Side-chain swaps in a minibinder for a Bacillota RNA helicase

A tryptophan stands on one strand of the target, among aromatic and aliphatic side chains interspersed with acidic ones. The target is an RNA helicase from Bacillota, possibly a single domain of it, and the binder is a 94-residue miniprotein that meets it mainly with its strands. Every structure and binding effect here is computed, and none is measured.

Target sequence: MFTVKIMNEFIHSPLWIYDEDSIIDEPEFIANDARLQDLCNKVENMFSSYYEFDSHNEPCWFNHEKEKAEKNIMLKLISCIKERLAEINDGNFVVEDLETERLKNL

Starting design: GVKIYIYQKDSNGNIKEVSEDELSDFEKRVVEIAKEYAKELPDGSIIDIPVKDPDKDEIIDVSIQILHLRGPKIIIIVIVPGNNIIIIKIIIKN

The two are predicted to dock like this:
């Protein structure tokens, strides 16, 4: 039993696979699921676009206004990810969603 | 264990993962310095440091920013004037 944590991050899939407290590689059935990976790529690209470089007198600046403006699109993508995860889950993992409530409160 | 990922971002905005062998000697030196500072600096720190290019008698001012994101992750952004932006992503495994 492993945990699939959903957590947006710069240039990383929103899926973080944990065996207890250790991050492990994605199992093949997750890594090779075309629909899930397409959704994850869209989330990664969108979230990564909020980081601006050599801007606002900082090497890297996070555009909070853009994230807030786009939160409903991101919420839909996260919902689709959770639906696909539920479809492929035969009791092998639990999902910890760190994004839905955060995004709602932006 | 620790997994370290290095990326370069060009002026067109393209980000590509690179191996350490793809970095110049100067870039390797900058990466090692940045990782060392990341151990001591708090989240959100931005510093400018002079770094000597090992192939030249030239000192280049490098900007380093430390981002500690959620979970066991550290992102270090390095700006080298005239070079691609270097991004170091460190994932700490327990």
């Amino acid at each position: 039993m492993f945990t699939v944590k959903i957590m947006n991050e710069f240039i990383h899939s929103p899926l973080w696979i944990y065996d207890e407290d250790s991050i492990i590689d994605e199992p093949e059935f997750i890594a090779n699921d075309a629909r899930l990976q397409d959704l994850c790529n869209k989330v990664e690209n969108m979230f990564s676009s909020y980081y601006e470089f050599d801007s606002h007198n900082e090497p890297c600046w996070f555009n909070h206004e853009k994230e807030k403006a786009e939160k409903n699109i991101m919420l839909k993508l996260i919902s689709c990810i959770k639906e696909r995860l539920a479809e492929i889950n035969d009791g092998n993992f639990v999902v910890e969603d760190l994004e839905t409530e955060r995004l709602k409160n932006l | 264990g620790v997994k370290i990922y290095i990326y370069q971002k060009d002026s067109n905005g393209n980000i590509k993962e690179v191996s350490e062998d793809e970095l110049s000697d100067f870039e390797k030196r900058v990466v090692e310095i940045a990782k060392e500072y990341a151990k001591e600096l708090p989240d959100g720190s931005i510093i400018d440091i002079p770094v000597k290019d090992p192939d030249k008698d030239e000192i280049i001012d490098v900007s380093i920013q430390i981002l500690h994101l959620r979970g066991p992750k550290i992102i270090i952004i390095v700006i080298v004037p005239g070079n691609n932006i270097i991004i170091i992503k460190i994932i700490i495994k327990n």

Each trial makes one or two swaps in the binder and compares the result with the working design, the best sequence up to that point.

The K9V and K73I variant, set against the starting design, is predicted to be a stronger binder. On the binder's first strand, Val9 touches the target's Phe53 as the lysine did. On its fifth strand, Lys73 lay against the target's Glu9 and Trp16, whereas Ile73 meets His12 and Trp16. Nonpolar side chains plausibly suit these rings because they carry no charge that must shed water, though the credit cannot be divided. Both swaps enter the working design.

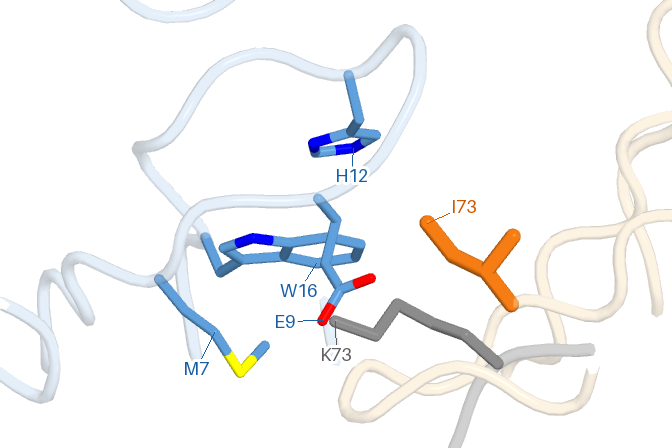
K73I beside target Met7, Glu9, His12 and Trp16, with the old side chain gray, the new one orange and target residues blue. Dashes in these pictures mark polar contacts in a single prediction; a bond that most other predictions lack is treated as absent in the text.

Logged I73L. Predicted affinity for the target: improved. Leucine gives up the target's His12 and keeps Trp16, while binder Arg70 settles against target Glu9 and binder Ile79 against target Asp54. The two isomers differ in where they branch, so the gain probably reflects a better fit to the tryptophan. Leu73 is carried forward.

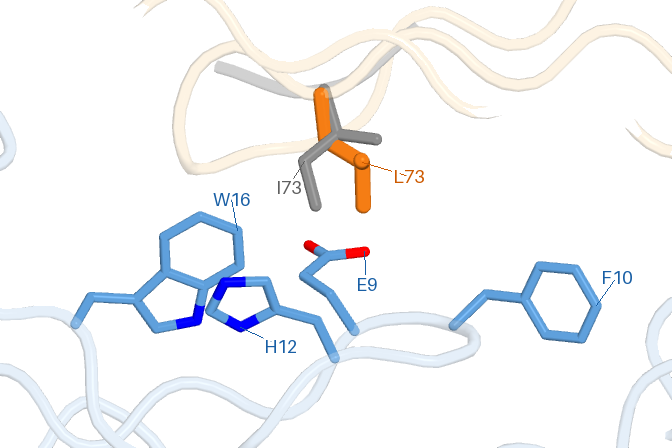
I73L with target Glu9, Phe10, His12 and Trp16.

As far as modelled binding goes, P72S is neutral. The binder's loop proline rested on target Ile23, which serine only grazes. Binder Arg70 loses its contacts with target Met7 and the backbone of Asn8 and Glu9, while binder Leu67 gains the target's Phe10, Tyr51 and Cys60. These shifts may cancel, and Pro72 stays.

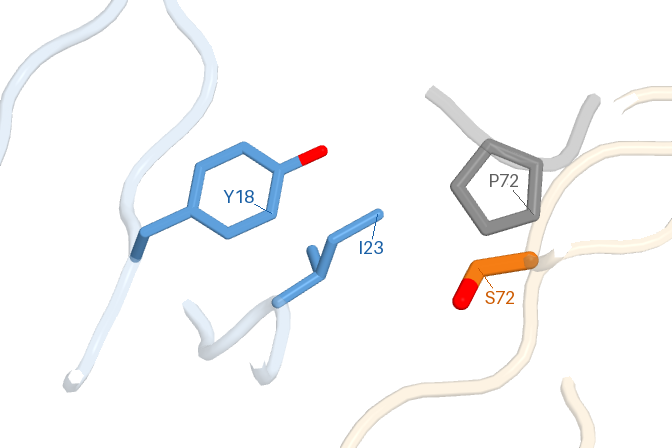
P72S with target Tyr18 and Ile23.

Evaluated H68K. This binder is predicted to bind more strongly than the working design. Neither side chain at this fourth-strand position makes a steady contact with the target. Nearby, the backbone of binder Gly71 gains a hydrogen bond to target Tyr18, and binder Pro72 leaves target Ile23. A shifted loop or a general attraction to the acidic target could contribute, but direct contacts do not explain the result. Lys68 joins the working design.

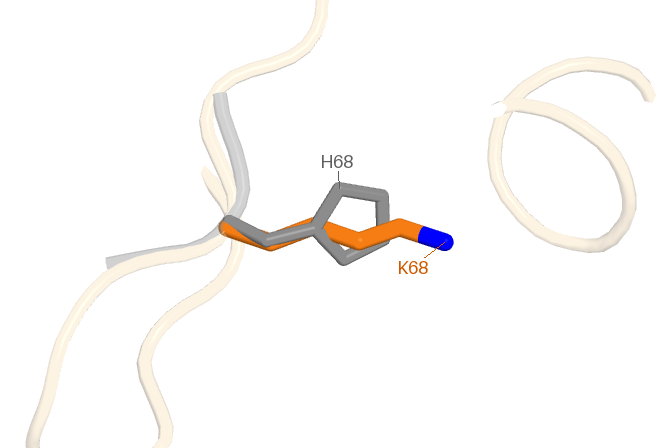
H68K, with no target residue close enough to draw.

Predicted binding with V9I holds. Isoleucine meets the target's Phe53 just as valine does, and its extra carbon finds no new partner. Val9 stays.

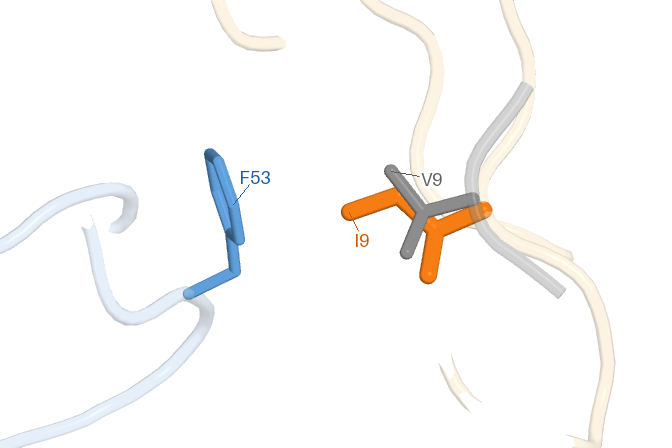
V9I with target Phe53.

The R70N variant is an equivalent binder in the prediction. On the binder's fourth strand, Arg70 forms salt bridges with target Glu9 and Glu99 and a hydrogen bond to the Asn8 backbone, but it also sits near the target's positive Arg102. Asparagine gives these up, still lies against Met7 and Glu9, and hydrogen bonds to Glu9. Relief from the like charge may offset the lost bridges. Arg70 is kept.

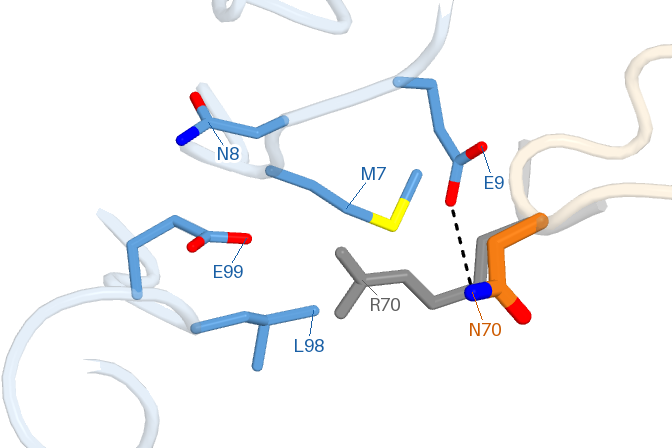
R70N with target Met7, Asn8, Glu9, Leu98 and Glu99.

Logged G71I. Computed affinity for the target: worsened. Isoleucine in this binder loop reaches the target's Met7, Trp16 and Ile23, but the backbone hydrogen bond to Tyr18 disappears. Glycine allows backbone angles that a branched residue resists, so loop shape may matter more here than added nonpolar contact. Gly71 stays.

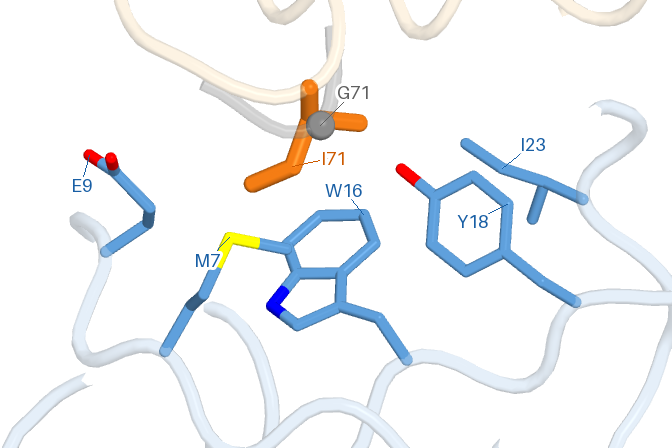
G71I with target Met7, Glu9, Trp16, Tyr18 and Ile23.

As far as predicted binding goes, R70Q with K93L is detrimental. Gln70 still hydrogen bonds to target Glu9 but loses the salt bridges to Glu9 and Glu99. On the binder's sixth strand, Leu93 keeps target Ile23 and surrenders the bridge to Asp25, which binder Lys3 takes up. Binder Val9 and Ile15 also leave target Phe53. Removing two positive charges facing an acidic surface may be too much, but neither swap is isolated, and both are dropped.

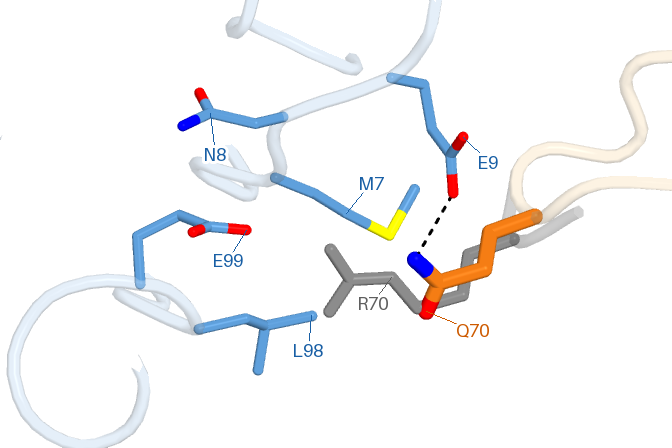
R70Q with target Met7, Asn8, Glu9, Leu98 and Glu99.

Evaluated Q65N. This binder is expected to bind about as strongly as the working design. Gln65, on the fourth strand, lies against the target's Pro59 and Cys60 and hydrogen bonds to the Cys60 backbone. The shorter asparagine retains only Pro59, which suggests that this bond is dispensable. Gln65 remains.

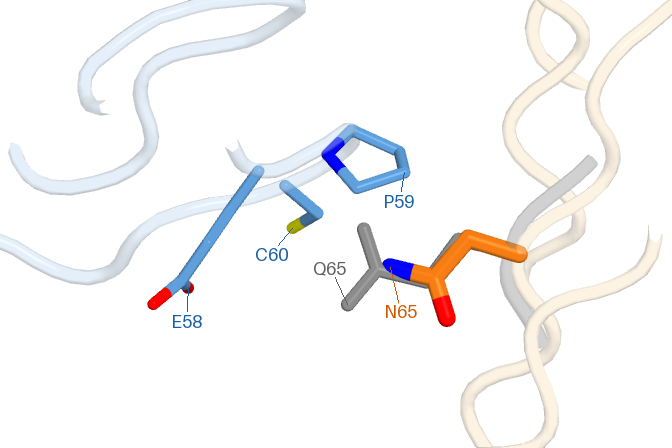
Q65N with target Glu58, Pro59 and Cys60.

Modelled binding with I85L holds. Both isomers cover the target's Phe53 from the binder's sixth strand, so this spot seems less particular about branching than position 73. Ile85 remains.

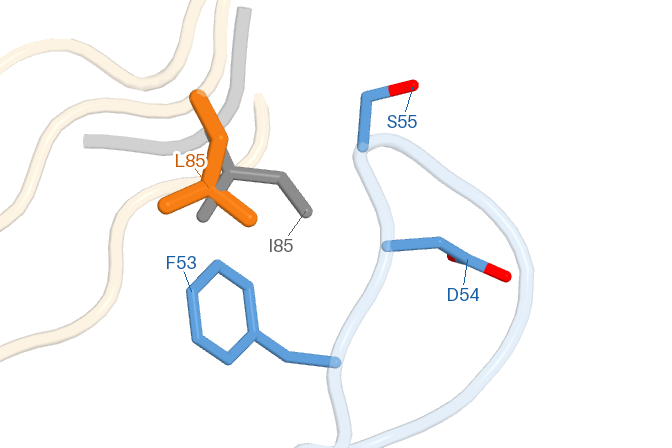
I85L with target Phe53, Asp54 and Ser55.

The I79F and K89Q variant is predicted to be an equivalent binder. Ile79, on the fifth strand, rested against target Asp54 and Pro59, while the bulkier phenylalanine only brushes Glu58, Pro59 and Cys60. Gln89, on the sixth strand, keeps the lysine's hydrogen bond to the backbone of target Ile11 but loses the packing there, as binder Ile15 and Ile87 gain contact with Ile11. Those neighbors may compensate. Neither swap is adopted.

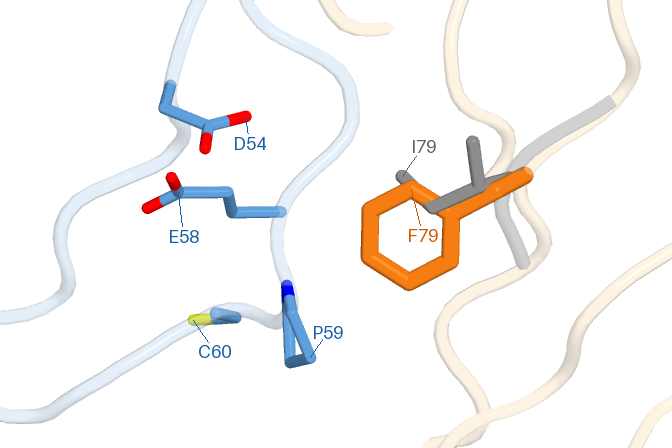
I79F with target Asp54, Glu58, Pro59 and Cys60.

Logged L73S with I77V. Predicted affinity for the target: worsened. Ser73 trades the contact with target Trp16 for a hydrogen bond to Glu9. Val77, on the same strand, keeps all of isoleucine's target partners, Phe53, Pro59 and Cys60. Losing leucine's cover of the tryptophan is the likelier cause, although the smaller valine could contribute. Both swaps are dropped.

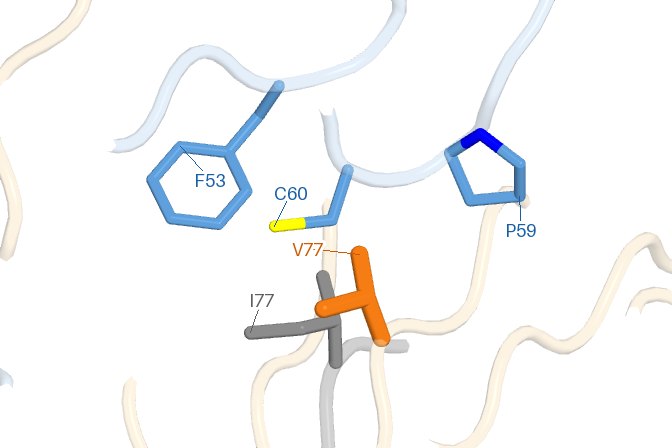
I77V with target Phe53, Pro59 and Cys60.

As far as computed binding goes, K52L with N84L is neutral. Position 52 is on the binder's third strand and 84 is in a loop, and neither touches the target steadily before or after. The leucines apparently have nothing on the target to cover, and are not kept.

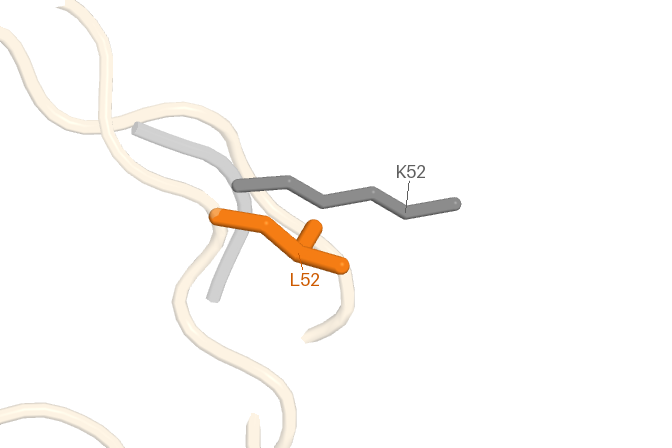
K52L, with no target residue close enough to draw.

Evaluated K93Y. This binder is predicted to match the working design. Tyrosine spreads over the target's Ile23 and Ile24 and gives up the salt bridge to Asp25, which again passes to binder Lys3. The wider contact and the substitute bridge may make up the loss. Lys93 stays.

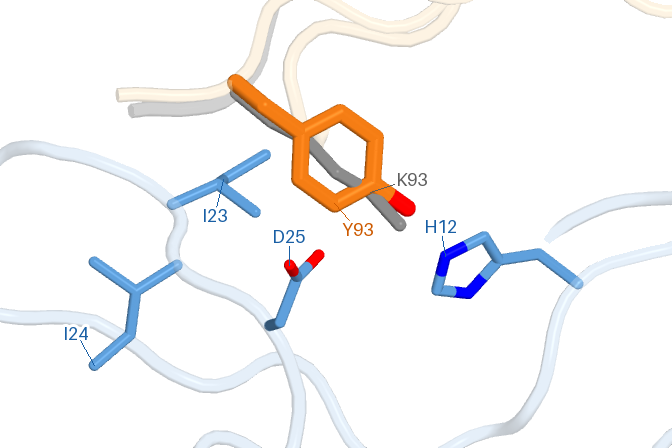
K93Y with target His12, Ile23, Ile24 and Asp25.

Predicted binding with V9K and L73K worsens sharply. These swaps restore both starting lysines. Lys9 still touches target Phe53, and Lys73 touches Glu9 and Trp16 and hydrogen bonds to the Phe10 backbone, while binder Ile15 loses target Phe10 and Phe53. Touching the rings is evidently not enough, perhaps because a charge is costly to bury beside them. The pair is discarded.

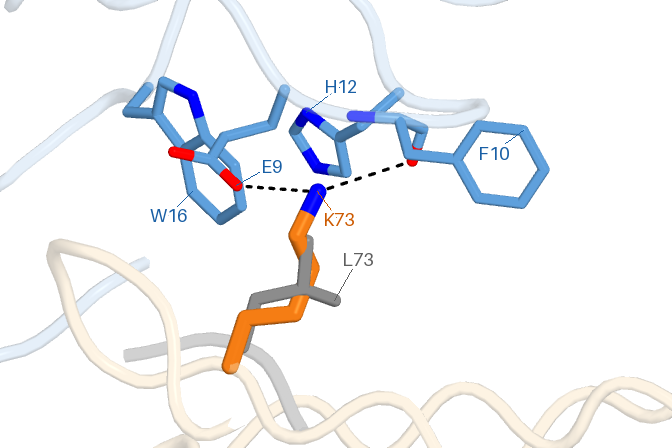
L73K with target Glu9, Phe10, His12 and Trp16.

The L73R variant is predicted to be a much weaker binder. Where leucine met only Trp16, arginine also reaches target His12, forms a salt bridge with Glu9 and hydrogen bonds to the Phe10 backbone. However, binder Gly71 loses its bond to target Tyr18, and binder Arg70 no longer lies against Glu9. This single swap suggests that the new polar bonds cannot repay the cost of placing a long, charged side chain here. Leu73 stays.

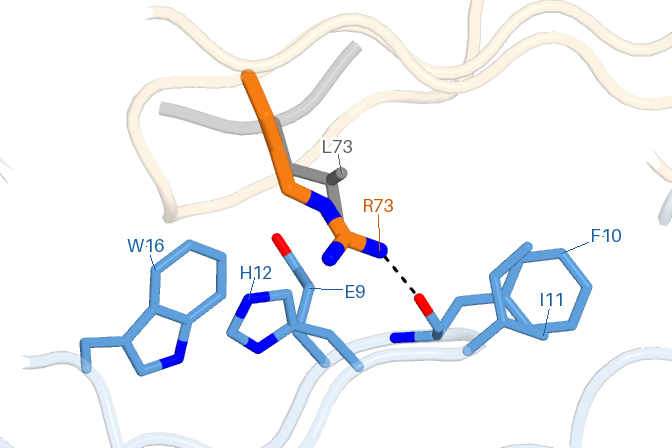
L73R with target Glu9, Phe10, Ile11, His12 and Trp16.

Logged L67H with I79R. Modelled affinity for the target: maintained. On the fourth strand, Leu67 only skimmed target Tyr51 and Cys60, and histidine skims Cys60 alone. Arg79 exchanges packing against target Asp54 and Pro59 for a salt bridge to Asp54, seemingly an even trade. Neither is carried forward.

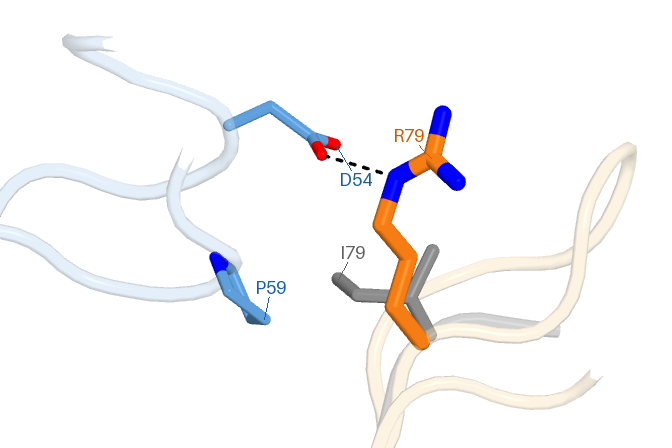
I79R with target Asp54 and Pro59.

As far as predicted binding goes, I46S with K89N is strongly detrimental. Ile46, on the third strand, lay against target Glu58 and Pro59, and the small serine scarcely reaches Pro59. Asn89 keeps the hydrogen bond to the backbone of target Ile11 but loses the packing. Gln89 did the same in a variant that held level, so suspicion falls on the loss of Ile46, though no trial isolates it. Both swaps are dropped.

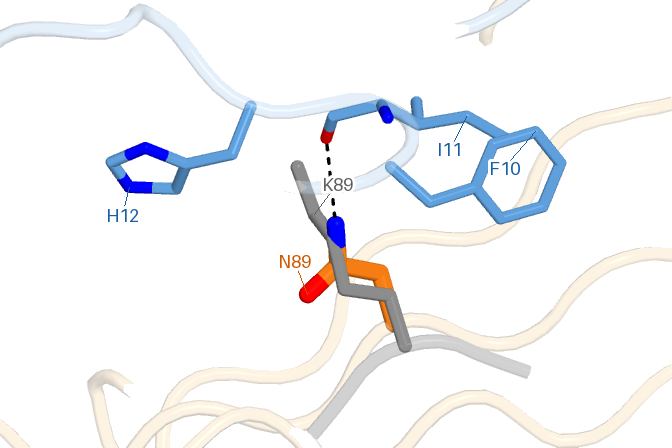
K89N with target Phe10, Ile11 and His12.

Computed binding with N94Y holds. The binder's last residue touched target Ser22 and made a backbone hydrogen bond with Ile23. Tyrosine instead lies over Ile23 and Ile24, while binder Lys93 takes over the backbone bond and yields Asp25 to binder Lys3. The tail appears able to rearrange at little cost, and Asn94 stays.

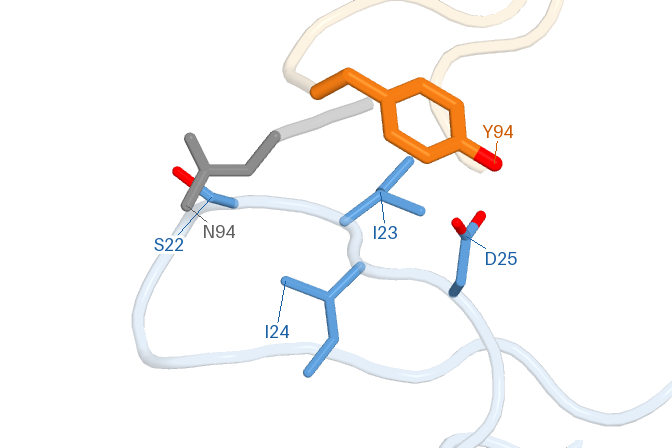
N94Y with target Ser22, Ile23, Ile24 and Asp25.

The best design overall is the one reached in the fourth trial, carrying K9V, H68K and K73L relative to the start. It is predicted to bind far more strongly than the starting design, and its interface is modelled with confidence.

Final design: GVKIYIYQVDSNGNIKEVSEDELSDFEKRVVEIAKEYAKELPDGSIIDIPVKDPDKDEIIDVSIQILKLRGPLIIIIVIVPGNNIIIIKIIIKN

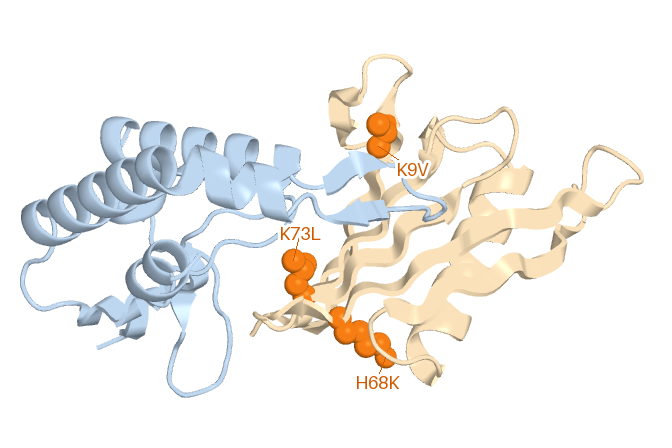
The final complex, with the target pale blue, the binder pale orange and side chains that differ from the start as orange spheres.

For this target, the predictions favor a nonpolar strand surface with polar contacts around it. The clearest preference is leucine at binder position 73, against target Trp16. Binder Val9, Ile15, Ile75, Ile77, Ile85 and Ile87 cover the target's Phe10 and Phe53, with similar aliphatic residues tolerated at 9 and 85. Binder Ile46 over target Pro59 appears worth keeping. Glycine at 71 supports the loop's bond to target Tyr18, and lysine is preferred to histidine at 68 for reasons that remain unclear.

Binder positions 65, 72, 79, 89 and 94 accept some variation. Arg70 and Lys93 pair with target acids, and each can be replaced alone, although a variant lacking both is predicted to bind more weakly. The predictions argue against charged or small polar residues at 73, a bulky branched residue at 71, and shrinking 46 and 89 together, even when a swap brings new contacts.